# Replacements in a nanobody against a Roadblock/LAMTOR2 domain

The Roadblock/LAMTOR2 domain-containing protein from Deinococci presents a site where acidic side chains lie among hydrophobic ones, near both ends of the chain. A binder must cover the nonpolar surface while compensating polar groups for the water they lose.

Target sequence: MTNLEDILGRLATRLVGCRVAAVAAMDGLLVERYPAEGEGPEVQRAPGAAELEHVAADLTSSLSLLAGEISRQLGSRIDEVIALGESGGYLARRVGDDLFCFVMVNANADLGSVRREVEGVCRELAAVFA

Starting nanobody: DVQLVESGGGLVQPGGSLRLSCAASGDISNVIIVGWYRQAPGKQRELVATIFSSGYAKYADSVKGRFTISRDNAKNTVYLQMNSLRPEDTAVYYCNAKAHVSEYIGASYWGQGTLVTVSS

Predicted starting complex, target first:
Amino acid sequence: MTNLEDILGRLATRLVGCRVAAVAAMDGLLVERYPAEGEGPEVQRAPGAAELEHVAADLTSSLSLLAGEISRQLGSRIDEVIALGESGGYLARRVGDDLFCFVMVNANADLGSVRREVEGVCRELAAVFA
Amino acid sequence: DVQLVESGGGLVQPGGSLRLSCAASGDISNVIIVGWYRQAPGKQRELVATIFSSGYAKYADSVKGRFTISRDNAKNTVYLQMNSLRPEDTAVYYCNAKAHVSEYIGASYWGQGTLVTVSS
């Protein structure tokens, strides 16, 4: 039997430029992360607990934000959010109705690989929490 | 492990009310989400309401304004207050707890269900 840390560890290790992989609840509560704060080489150093909690809260808001007009136009809820800047970015994807998985990546990350790997892990996590 | 026991189901007339209880025991300190689900005959199980460890609650559109989920931490019990019941609310109602357990993959635990019948 494999715990959440092992699942997230495989995700974080497979992704170039990944600083952290995590699972959070839709109320913004961080459930699990990999790796621990401060681990990894400087260019991929894992964020501190406070930083990660703020990111999780922002991502929760983003996944929930669009219950209004955008969701109405899409005909569905928002399942995935991608935010990119000069130094890297974040990708979050829902796991069922109540959880989401997300990664923080640096500028070296390949977005296509990130989306593909996170989607696969979300399917695995959905089965764990079924 | 988490054990869940539902109670409070029964027969009620349309427009009536019922309160379901989900009593939790065992390793409950790692529970992060408790939800109520329902399954009508011949249908897939569907989420009805969720309460998070923060106290935040959310609801399926079909029950908003009629159902309220709440938690009594002293009794380790989650409630579903169901008002203005309709025949389409007829289903077996299940309590579900999602937990993060450090030695195992995060777990989902189910109760055995309690039948709610809304009928004249």
């Amino acid at each position: 039997m494999t715990n959440l840390e092992d699942i997230l560890g495989r995700l974080a290790t497979r992704l170039v430029g990944c600083r952290v992989a995590a699972v959070a609840a839709m109320d913004g509560l961080l459930v699990e992360r990999y790796p621990a704060e401060g681990e990894g080489p400087e260019v991929q150093r894992a964020p501190g607990a406070a930083e990660l909690e703020h990111v999780a809260a922002d991502l929760t808001s983003s996944l929930s934000l669009l219950a209004g007009e955008i969701s109405r136009q899409l005909g569905s809820r928002i399942d995935e959010v991608i935010a990119l800047g000069e130094s890297g970015g974040y990708l979050a994807r829902r796991v069922g109705d109540d959880l989401f998985c997300f990664v923080m990546v640096n500028a070296n990350a390949d977005l296509g690989s990130v989306r593909r790997e996170v989607e696969g892990v979300c399917r695995e996590l959905a089965a764990v929490f079924a | 492990d988490v054990q869940l026991v539902e109670s409070g189901g029964g027969l009620v007339q349309p427009g009536g009310s019922l309160r379901l209880s989900c009593a939790a025991s065992g390793d409950i300190s790692n529970v992060i989400i408790v939800g109520w689900y329902r399954q009508a005959p011949g249908k897939q199980r569907e989420l009805v309401a969720t309460i998070f460890s923060s106290g935040y609650a959310k609801y399926a559109d079909s029950v908003k304004g009629r159902f309220t989920i709440s938690r009594d931490n002293a009794k380790n019990t989650v409630y579903l207050q169901m008002n203005s019941l309709r025949p389409e609310d007829t289903a077996v109602y299940y309590c579900n707890a999602k937990a993060h357990v450090s030695e195992y993959i995060g777990a989902s635990y189910w109760g055995q269900g309690t039948l709610v019948t809304v009928s004249s």

The nanobody's CDR2 initially faces the target loops bearing D27 and D98, its CDR1 meets target L29, V31 and L99, and its CDR3 reaches target E32 and both termini. All structures and effects on binding here are computed estimates, not measurements. Each candidate is made from the running best.

## F to L at position 52, Y to F at position 56, I to M at position 105

This candidate is predicted to bind better than the start and becomes the running best. Binder M105 extends its position's contact from target M1 to T2 and N3. Binder L52 keeps target A25, M26 and D27 but leaves D98, while binder F56 stays against D27. Elsewhere, binder K98 and H100 gain hydrogen bonds to the target backbone. No single replacement can be credited.

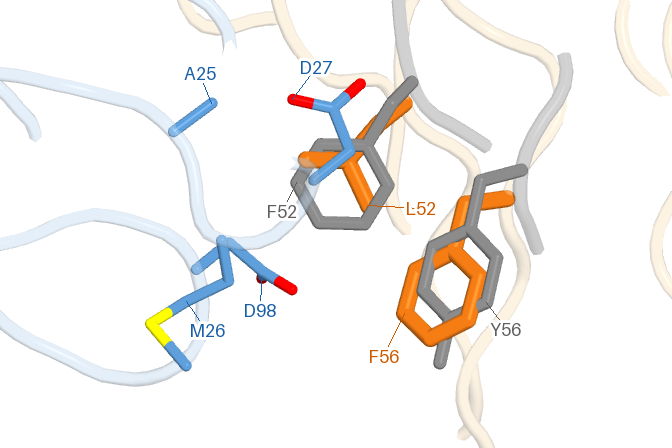
F to L at position 52 and Y to F at position 56 near target A25, M26, D27 and D98, with old side chains gray, new ones orange and target residues blue. Throughout, dashed lines are the polar contacts of just the one model drawn; a bond that most other predictions lack is treated as absent in the text.

## T to I at position 50, L to T at position 52, S to R at position 54

The calculation strongly disfavors this set and finds no reliable pose. Binder T50 and S54 normally hydrogen-bond to target D98 and D27, respectively. Losing both small hydroxyl side chains may cost more than arginine's charge can repay.

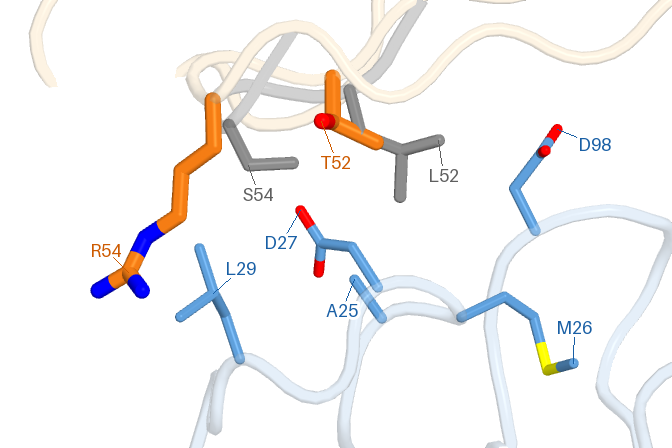
S to R at position 54 and L to T at position 52, overlaid on the earlier pose near target M26 and D27.

## M to R at position 105

Predicted binding is far worse, and the nanobody's placement becomes uncertain. Binder M105 lies along target M1, T2 and N3, where a flexible, uncharged chain plausibly fits better than a strongly hydrated guanidinium group.

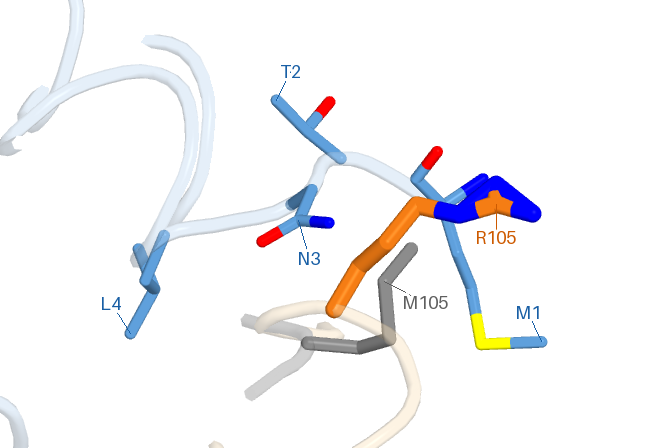
M to R at position 105 beside target M1, T2 and N3.

## K to S at position 58

This replacement is heavily disfavored, leaving no dependable model of the complex. Binder K58, although near the positive target R94, forms a salt bridge with target D98 and a hydrogen bond to the D97 backbone. Short, neutral serine presumably supplies neither.

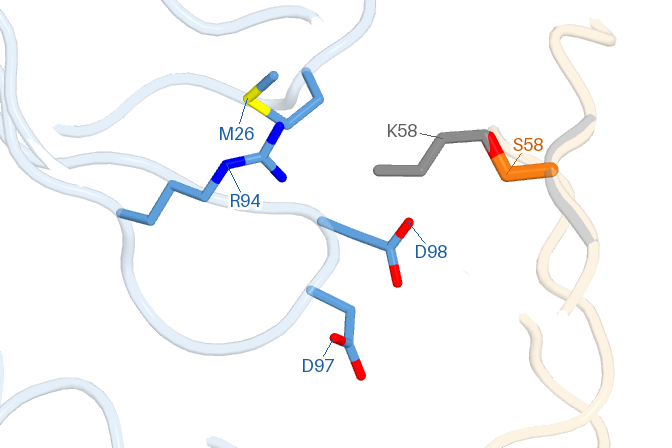
K to S at position 58, overlaid on the earlier pose near target R94, D97 and D98.

## L to F at position 52, Y to D at position 104, M to I at position 105

The candidate is predicted to bind much worse, with no trustworthy geometry. Two replacements restore starting residues. The other removes the ring of binder Y104 from target N3 and may bring a negative charge near target E5 and E32. Their effects cannot be separated.

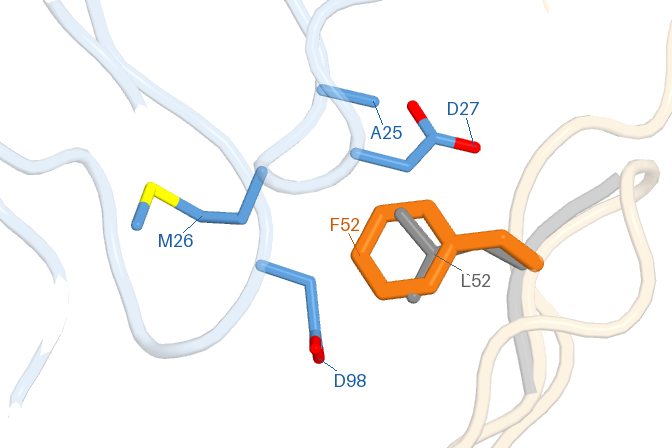
L to F at position 52, overlaid on the earlier pose near target M26 and D27.

## S to K at position 108

Lysine is sharply disfavored by the calculation, and its contacts cannot be assigned. Binder S108 hydrogen-bonds to the backbone of target F129 and A130. A long side chain probably cannot reproduce that close fit.

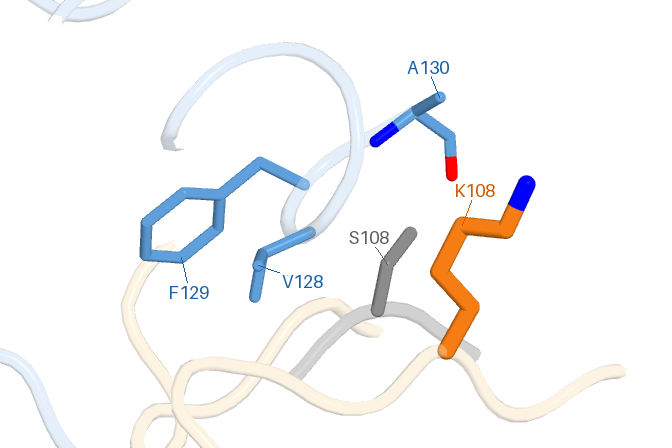
S to K at position 108 beside target V128, F129 and A130.

## I to L at position 33, L to H at position 52, S to M at position 108

Together these are expected to bind far worse, and no clear pose emerges. Methionine lacks the hydroxyl of binder S108. The packing of binder I33 against target L99, and of binder L52 against target M26, may also suffer.

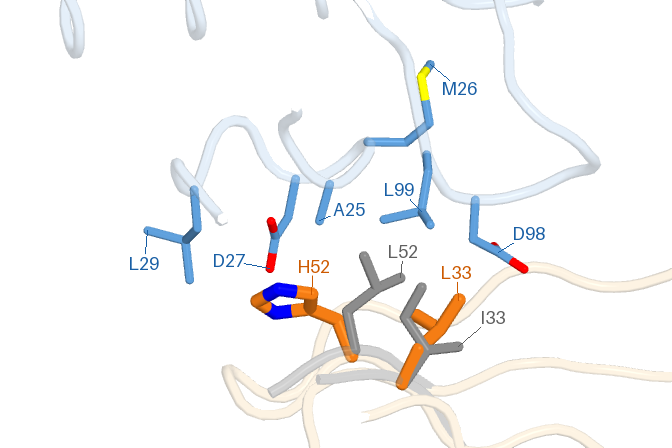
L to H at position 52 and I to L at position 33, overlaid on the earlier pose near target M26 and L99.

## I to R at position 33, A to D at position 107, Y to L at position 109

The calculation disfavors this candidate by a wide margin and cannot place it reliably. Binder I33 rests on target D98 and L99, and binder A107 on target M1, so the new charges may be costly to bury. Binder Y109 only grazes that methionine.

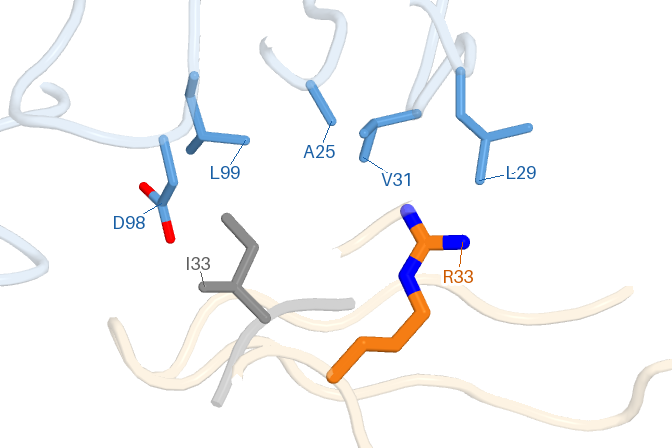
I to R at position 33 near target V31, D98 and L99.

## K to E at position 98, S to Y at position 108, Y to F at position 109

Modelled binding falls steeply, without a settled pose. Binder K98 and S108 both hydrogen-bond to the backbone of target F129. Reversing one's charge and enlarging the other could disrupt recognition of the target's C-terminal end.

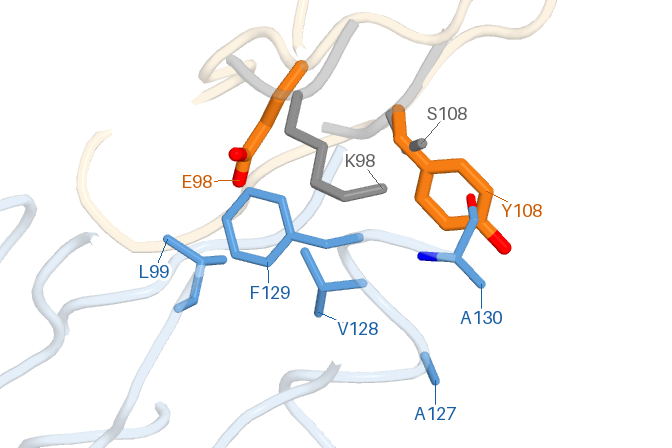
S to Y at position 108 and K to E at position 98, overlaid on the earlier pose near target F129 and A130.

## I to F at position 33, K to E at position 58, Y to K at position 104

This combination is predicted to bind much worse, and its geometry is uncertain. Binder E58 would face target D98 with a like charge, a plausible penalty, though the other replacements may contribute.

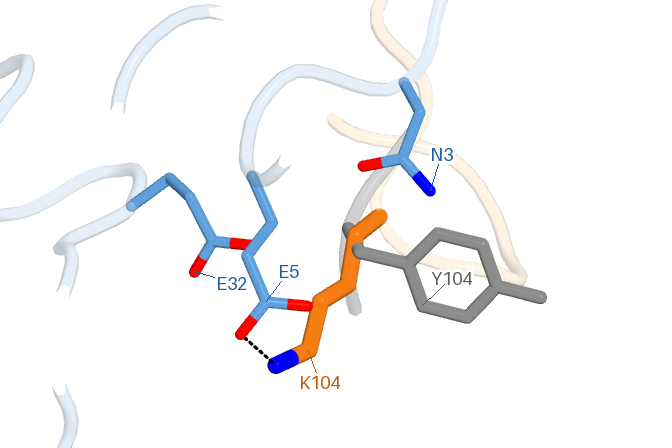
Y to K at position 104 near target N3, E5 and E32.

## I to L at position 33, K to M at position 58, M to P at position 105

These replacements are strongly disfavored and yield no credible arrangement. Binder M58 approaches lysine's length but cannot form its salt bridge with target D98. Proline may also constrain CDR3 where it follows the target's N-terminus.

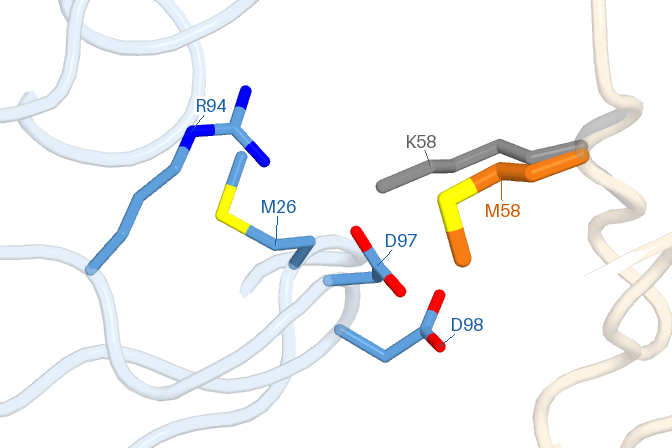
K to M at position 58, overlaid on the earlier pose near target D97 and D98.

## M to W at position 105

With tryptophan, predicted binding is far worse and the pose doubtful. Its rigid rings may be unable to follow target M1, T2 and N3 as methionine does, suggesting that hydrophobicity alone is insufficient.

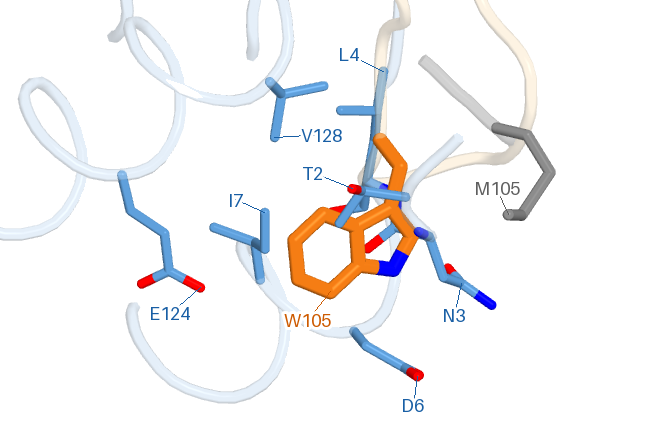
M to W at position 105, overlaid on the earlier pose near target T2, N3 and L4.

## Y to H at position 104

The calculation strongly favors histidine, and this candidate becomes the running best. Binder H104 retains the backbone-to-backbone hydrogen bond with target L4, exchanges contact with target N3 for E5 and E32, and hydrogen-bonds to E32. A compact ring with a nitrogen donor appears well matched to this acidic patch. Meanwhile, binder S54 regains a backbone hydrogen bond to target D27, and binder H100 stops packing against target E32 but keeps its hydrogen bond there.

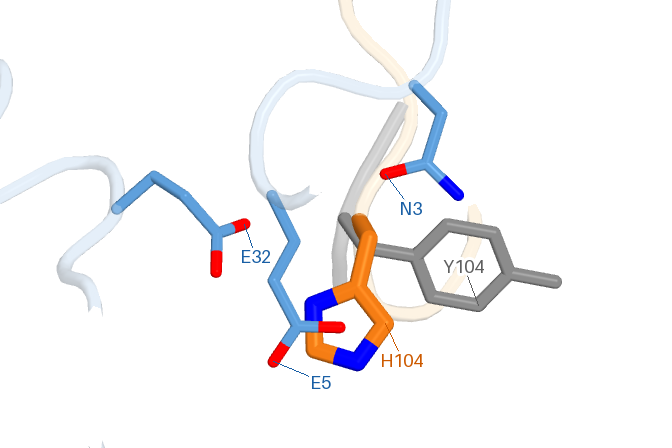
Y to H at position 104 near target N3, E5 and E32.

## M to R at position 105, alongside H104

Arginine is predicted to bind worse than the new running best. Binder R105 touches target M1 and T2 but loses N3, and binder A107 parts from target M1. This reduced packing may explain the penalty, which is milder than before H104 was present.

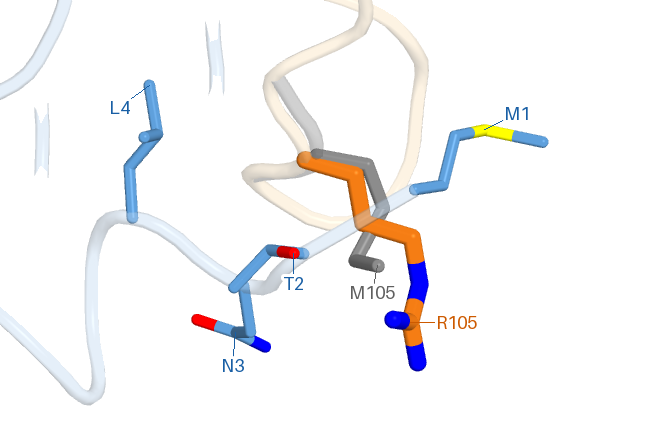
M to R at position 105 beside target M1, T2 and N3.

## H to V at position 100

Valine is greatly disfavored by the calculation, which cannot position the nanobody with confidence. Binder H100 hydrogen-bonds to target E32 and the backbone of target V31. A hydrocarbon side chain can do neither, which likely explains the loss.

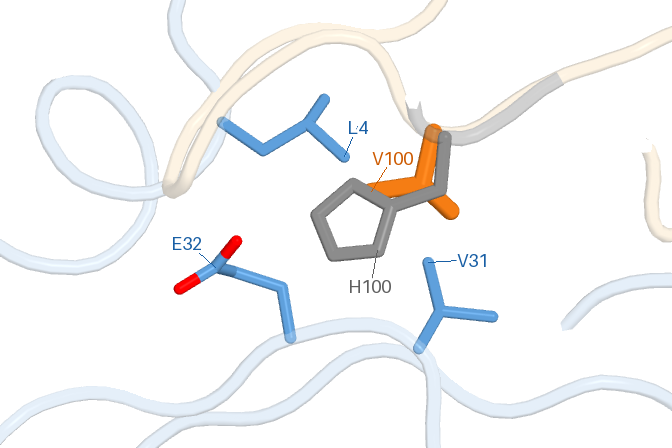
H to V at position 100, overlaid on the earlier pose near target L4, V31 and E32.

## The resulting design

The overall best carries F to L at position 52, Y to F at position 56, Y to H at position 104 and I to M at position 105. It is predicted to bind far better than the start, with a confidently modelled interface.

Final sequence: DVQLVESGGGLVQPGGSLRLSCAASGDISNVIIVGWYRQAPGKQRELVATILSSGFAKYADSVKGRFTISRDNAKNTVYLQMNSLRPEDTAVYYCNAKAHVSEHMGASYWGQGTLVTVSS

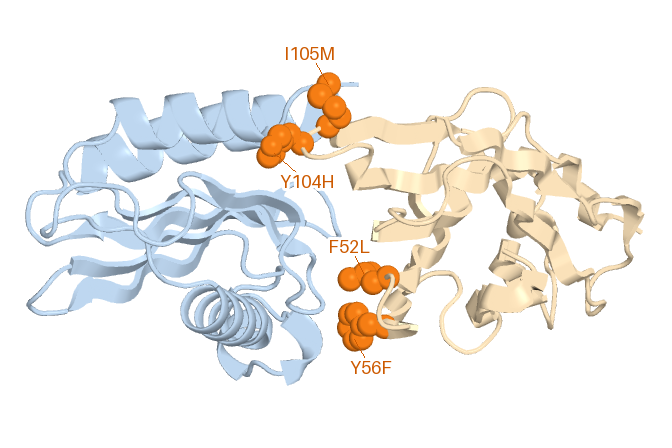
The final complex, with the target pale blue, the binder pale orange and the replaced side chains as orange spheres.

## What this target wants

The predictions favor well-placed partners for the target's acids: binder K58 and the T50 hydroxyl at target D98, binder S54 at target D27, and binder H100 and H104 at target E32. At the target's N-terminus they favor flexible, uncharged binder M105, flanked by backbone hydrogen bonds from H104 and G106. At its C-terminus they favor the small polar binder S108, alongside K98. Binder I32, I33 and L52 add nonpolar packing, although no candidate isolates their contributions.

The clearest things to avoid in the binder, by calculation, are losing lysine at position 58, removing the hydrogen-bonding ring at 100, placing arginine or tryptophan at 105, and lengthening the side chain at 108. Positive charge alone is not expected to help at this acidic site unless the side chain also fits.